A glutamate set among three arginines and a lysine marks the binding site on this target, a RelE/ParE family toxin from a type II toxin-antitoxin system of Chloroflexota. Beside it lie a strand and a helix that offer leucines and valines to a partner, here a 93-residue minibinder.

Target sequence: MPTYEVLLRRRAEKQLDRVPYADHLRIVQALLALQDEPRPAGCRKLFDAIYRIRVGAYRIVYKVDDEKKQVVVGKIARRREDTYKGIGGLFQ

Starting binder: NLFKRLAERFERFIEKNLDPEDREEARRELERLQKMFQSRAERQARLEEEEEEEEEEGGGRRGRRYMAYAFILEMKRVLIRIRRERRERRRRQ

Predicted starting complex, target first:
Amino acid sequence: MPTYEVLLRRRAEKQLDRVPYADHLRIVQALLALQDEPRPAGCRKLFDAIYRIRVGAYRIVYKVDDEKKQVVVGKIARRREDTYKGIGGLFQ
Amino acid sequence: NLFKRLAERFERFIEKNLDPEDREEARRELERLQKMFQSRAERQARLEEEEEEEEEEGGGRRGRRYMAYAFILEMKRVLIRIRRERRERRRRQ
Repeated sequence: MPTYEVLLRRRAEKQLDRVPYADHLRIVQALLALQDEPRPAGCRKLFDAIYRIRVGAYRIVYKVDDEKKQVVVGKIARRREDTYKGIGGLFQ
Repeated sequence: NLFKRLAERFERFIEKNLDPEDREEARRELERLQKMFQSRAERQARLEEEEEEEEEEGGGRRGRRYMAYAFILEMKRVLIRIRRERRERRRRQ
């Protein structure tokens, strides 16, 4: 029984749909792992309840809501497409 | 619906490829996953209703791909586990 559920905001869904098949599978597997451990080894807290993990060349930015037991993914982008500006707006 | 269609495909796989003694467990897990993902899809739809950019595309089909892949991967993990447990039982006999 997973402890958390992982949901994607629309922007993150679109970003994931553009990822090549092999990387897509790796990213989905990493998201499923967040169901049991939303703060895995190697994650980085960015601010508030927002975290980042790395999957190959991709960075996944997500928010953890411990009360709802939800992880909401706001961004899935390649390393050089990252920006720290406006990260809070990914979850509004 | 998507998860009904996926479950039907896994049911055919279970019937064709698993020994009878494993089928009941696999079907129970398939039903559990189907219910879990149907509930998750409802919450995903609510999240999408809260987003301001949804109407600009007119296509909500993109939101289903993650859920489909996640369902497939979880069910594959279940089937692999069931096969390993059977192999271990046989090795001990």

Every structure and outcome below was computed, and none was measured. At the start, binder helix 2 ran along target residues E5 to R9 and approached that glutamate, E13. An acidic binder loop led into helix 3, which covered target L16, L25, V28 and L32. Each candidate was made by editing the current lead, initially this starting binder.

Carrying E54D and G63S, the first candidate had better predicted binding than the start. On binder helix 3, G63 had only grazed target E13, whereas serine supplied a small polar side chain that rested against it. The shortened loop residue 54 lost a faint contact with target R10, while binder E52 gained packing and a salt bridge there. Either edit may have helped, and both were kept.

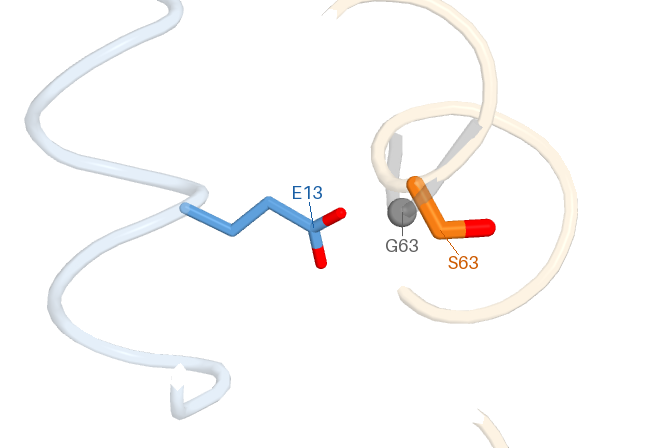
G63S is shown beside target E13, with the old side chain gray, the new one orange and target residues blue. In every panel, a dashed line is a polar contact in that particular model; the text goes by what most predictions agree on, which may be fewer bonds.

Predicted affinity following G58L and E74R turned out far lower. Loop residue G58 had made no lasting contact, while E74 on helix 3 had lain against target L32 and hydrogen-bonded to target Q35. The candidate could not be placed reliably, so lost loop flexibility and the reversed charge remained only possible causes.

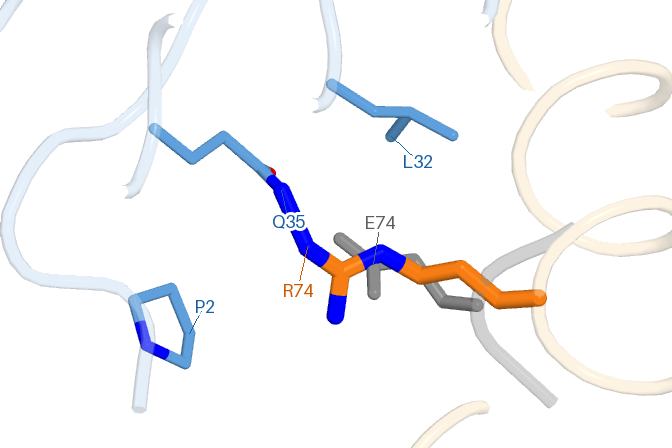
E74R is shown with target P2, L32 and Q35.

Together, R43K, L47E and E57Q were a large loss for modelled binding. On helix 2, R43 had formed a salt bridge with target E5, and L47 had covered target L7 and R9; loop residue E57 had hardly reached the target. No dependable pose emerged. Putting a charge against a target leucine was plausibly costly, but that edit was not tested alone.

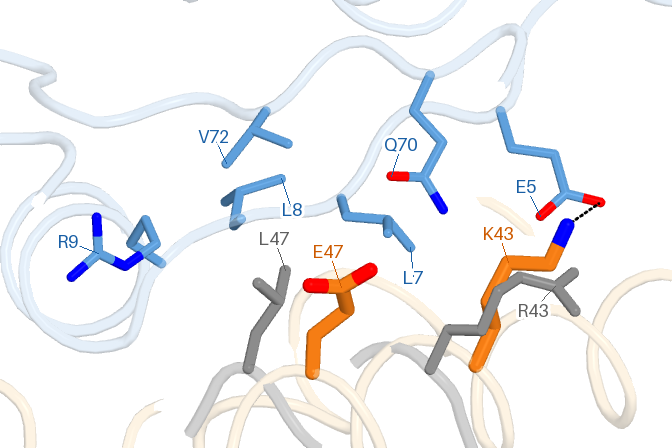
R43K and L47E are shown with target E5, L7 and R9.

With R62Y, the binder was predicted to bind less well than the current lead. The edit removed a helix 3 positive charge near target R10, which might have seemed helpful. Yet tyrosine merely brushed target E13, and binder E52 stopped packing against target R10, so the ring apparently offered too little in return.

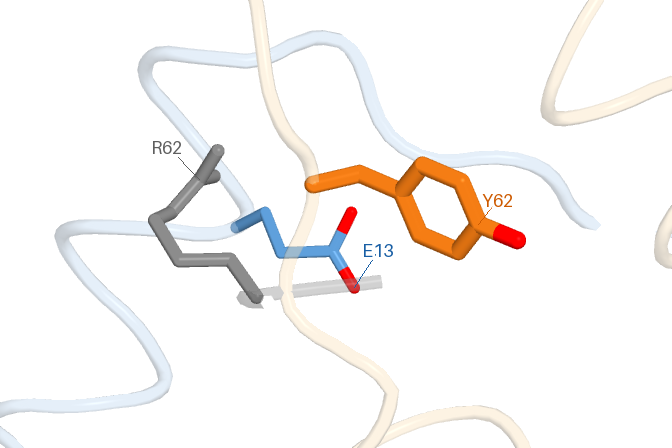
R62Y is shown near target E13, with the old binder laid onto the new pose.

Computed affinity after Y66W came out higher. This helix 3 tyrosine had touched target L8, L16, V28 and L31 and hydrogen-bonded to the backbone of target V6. Tryptophan gave up that bond and settled against target V6, L8, E13 and L16. Its broader ring probably fitted better between the target's strand and helix, and the edit was carried forward.

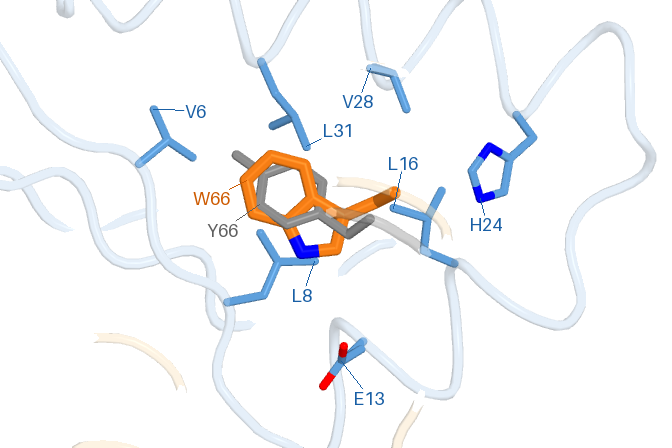
Y66W is shown among target V6, L8, E13, L16, V28 and L31.

E55D was essentially neutral for predicted binding. The shorter loop side chain lost its salt bridge to target R10, while binder R64 gained a backbone hydrogen bond with target E13. Either the changes balanced or the bridge was worth little, as is common for exposed ion pairs. The current lead kept E55.

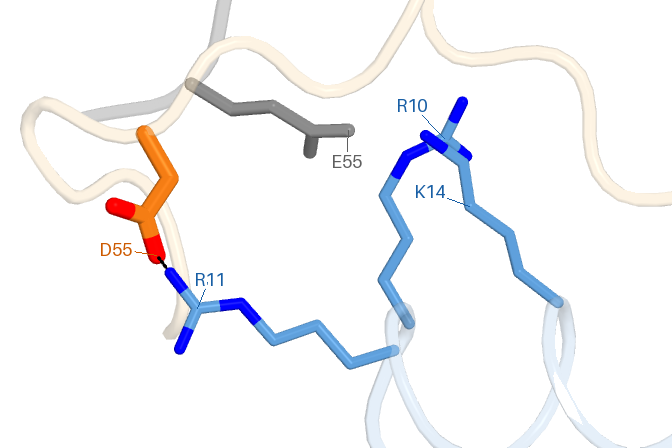
E55D is shown with target R10, R11 and K14.

Bearing Y69L, the binder improved on the current lead in modelled binding. The helix 3 tyrosine had spread across target Y21, H24, L25 and V28, whereas leucine touched only the last two. Meanwhile, binder W66 reached target L31 and binder L73 reached target L25. The smaller side chain may have let the helix sit more snugly, and it was kept.

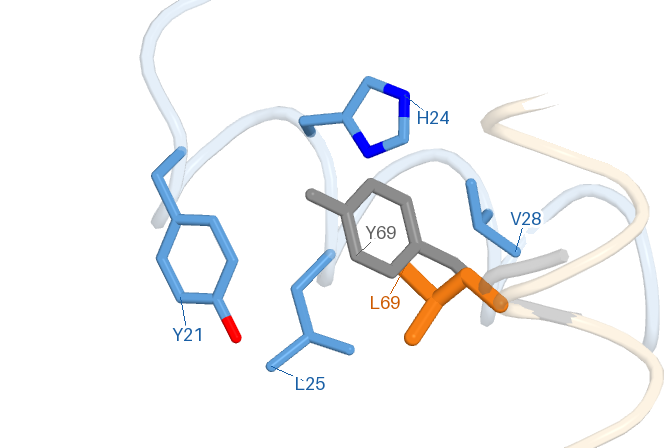
Y69L is shown with target Y21, H24, L25 and V28.

Following E48L, E52G and E74M, expected affinity rose. On helix 2, E48 had held a negative charge near target E13; leucine instead packed against target R10 and E13 and made a backbone hydrogen bond with that arginine. Glycine gave up the loop's salt bridge from position 52 to target R10, while M74 retained target L32 and added target P2. Trading repulsion for packing was a likely benefit, though no edit was isolated. All three entered the current lead.

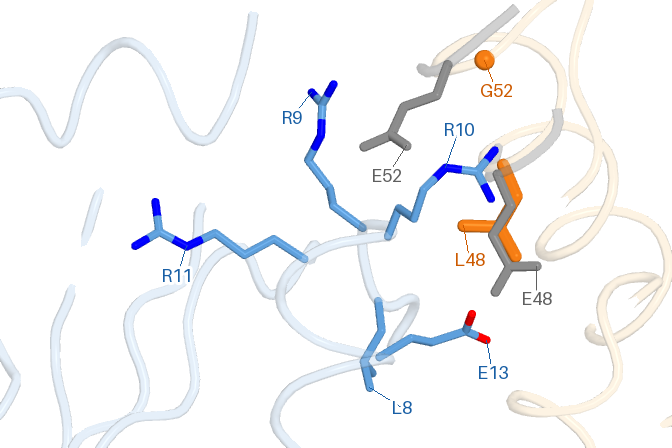
E48L and E52G are shown with target R9, R10 and E13.

The combination of L2V, S39E and A41F was a predicted gain for binding. Neither position 2 on helix 1 nor positions 39 and 41 on helix 2 held a steady contact before or after, so direct contacts did not explain it. Elsewhere, binder Q44 and W66 gained hydrogen bonds to target E13, and binder G52 gained one to target R10, perhaps through a shift in pose. These edits were retained.

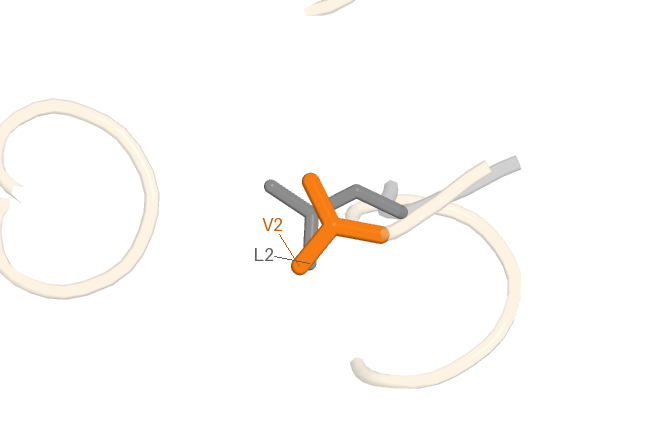
L2V is shown, with no target residue close enough to draw.

Carrying L47F, L48D and R62I, the binder was severely impaired in predicted binding. F47 touched more of the target than leucine had, adding its L8 and V72. However, D48 replaced packing against target R9 and R10 with a negative charge near target E13. I62 only skimmed that glutamate, where arginine had spanned target E13, K14 and D17. These losses probably outweighed anything the ring added.

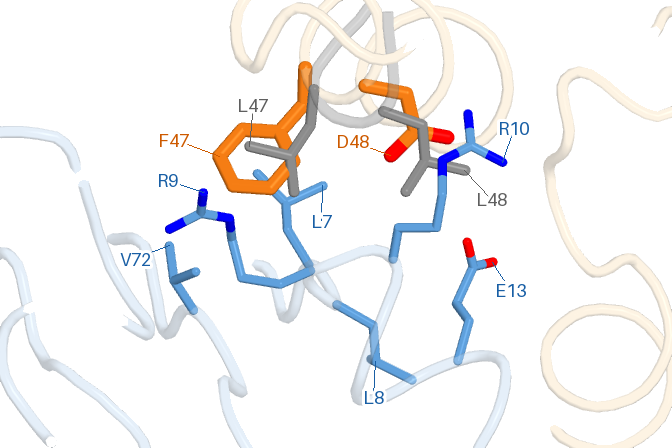
L47F and L48D are shown with target L7, R9, R10, E13 and V72.

Modelled affinity following Q44E turned out much lower. This helix 2 glutamine had hydrogen-bonded to both target E13 and the backbone of target L8. Glutamate kept the backbone bond but faced target E13 with a like charge. Since the two side chains are nearly the same size, this single edit pointed to charge and the lost amide donor as the cause.

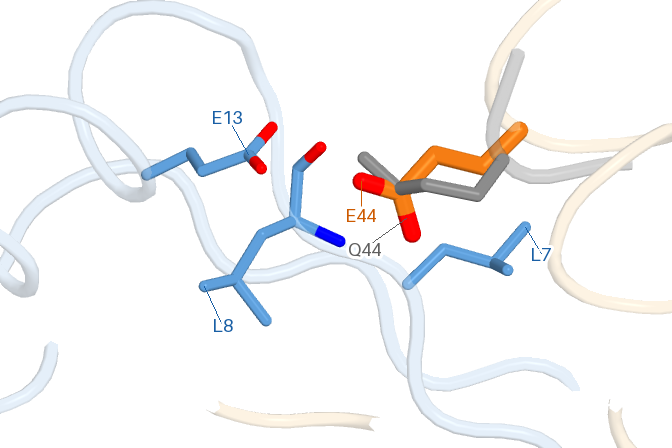
Q44E is shown with target L7, L8 and E13.

R40L, E53D and W66F amounted to a loss for computed binding. On helix 2, L40 added contact with target L7 but lacked arginine's hydrogen bond to target Q35. F66 returned to the hydrophobic partners of the original tyrosine, giving up tryptophan's packing and hydrogen bond with target E13. Loop position 53 had scarcely been involved, so the missing polar bonds were the likelier explanation.

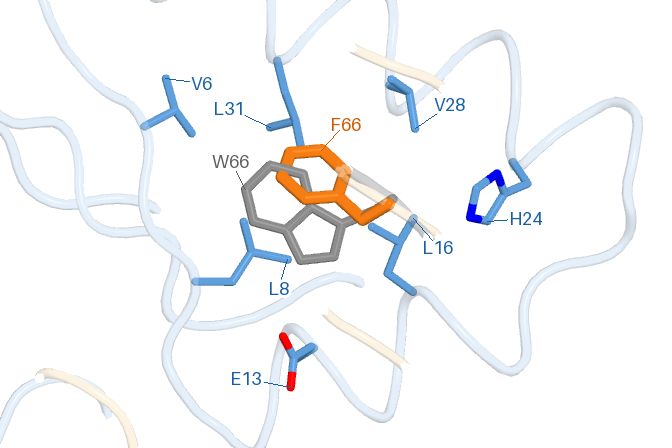
W66F is shown among target L8, E13, L16, V28 and L31.

With E51I, R65E and L69R, the binder fell far below the current lead in predicted binding. Binder E51 on helix 2 had formed salt bridges with target R9 and R10, and binder R65 on helix 3 with target D17. The edits removed one matching charge, reversed the other and put a charge where L69 had met target L25 and V28. Any of these could have hurt, but the pose was too uncertain to tell.

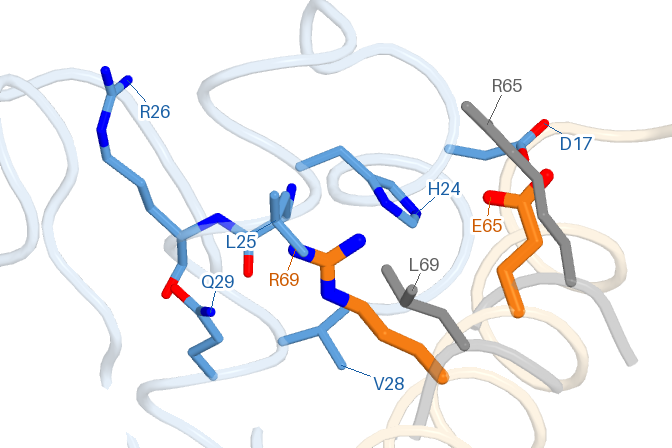
L69R and R65E are shown near target D17, H24, L25 and V28, with the candidate laid onto the earlier design's pose.

After L47K and L48F, expected affinity was far lower. K47 still touched target L7 but lost target R9 and brought its charge near target K68. F48 left target R10 for target L7, L8 and V72, while binder W66 lost hold of target E13. Repulsion and a bulky ring may both have disturbed the fit.

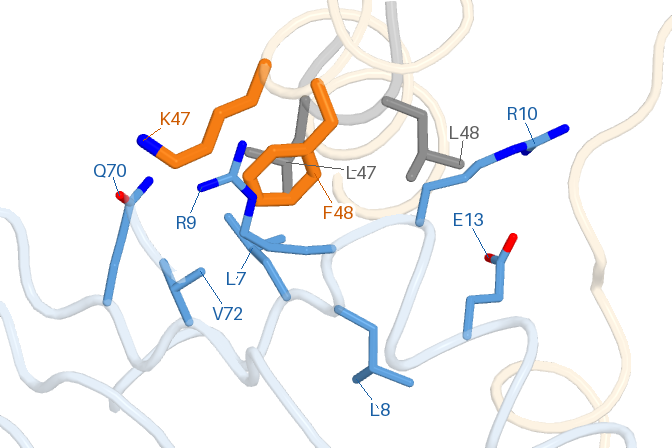
L48F and L47K are shown with target L7, L8, R9, R10 and V72.

Taken together, K4D, L48A and D54E were a predicted loss for binding. Position 4 on helix 1 still had no steady contact, and loop position 54 still only grazed target R10. Alanine, however, lost the leucine's contacts with target R9 and R10. This suggested that position 48 needed enough bulk to pack, beyond simply being uncharged.

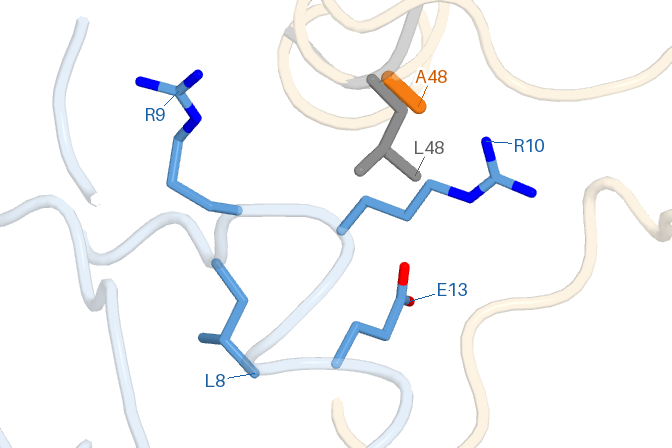
L48A is shown with target L8, R9, R10 and E13.

Carrying R32Q, L69Y and R77Q, the binder was much weaker than the current lead in modelled binding. Q32 on helix 2 loosened a contact with target M1, and Q77 on helix 3 lost a marginal one with target D36. The restored tyrosine met target H24 instead of L25 and V28, and binder Q44 and W66 lost their hydrogen bonds to target E13. This agreed with the earlier preference for leucine, although the other edits may have contributed.

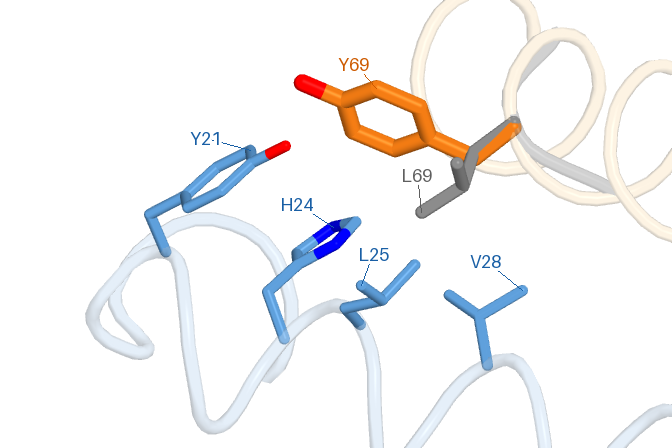
L69Y is shown with target Y21, H24, L25 and V28.

The best design was therefore the ninth candidate, which had accumulated L2V, S39E, A41F, E48L, E52G, E54D, G63S, Y66W, Y69L and E74M. It was predicted to bind far better than the start, with a confidently modelled interface.

Final binder: NVFKRLAERFERFIEKNLDPEDREEARRELERLQKMFQERFERQARLLEEEGEDEEEGGGRRSRRWMALAFILMMKRVLIRIRRERRERRRRQ

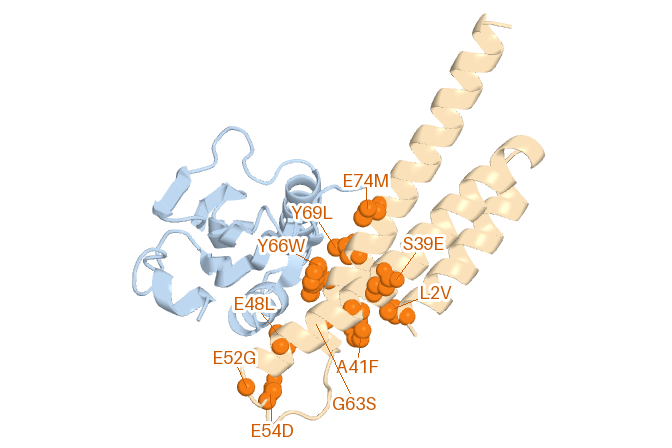
The final complex is shown with the target pale blue, the binder pale orange and side chains that differ from the start as orange spheres.

Around target E13, the predictions favored neutral hydrogen-bonding partners, namely binder Q44, S63 and W66, with binder R62 packed alongside. They favored medium-sized hydrophobic side chains nearby: binder L47 and L48 over target L7, R9 and R10, and binder L69, L73 and M74 over target L25, V28 and L32. The best design also kept polar pairs from binder R40, R43, E51 and R65 to target Q35, E5, R9/R10 and D17, respectively, though none was tested alone.

The clearest thing to avoid was an acid near target E13, at binder position 44 and probably 48. The predictions also disfavored tyrosine at binder positions 62 and 69 and, on the weaker evidence of combined edits, charges at 47 or 69 and either alanine or phenylalanine in place of L48.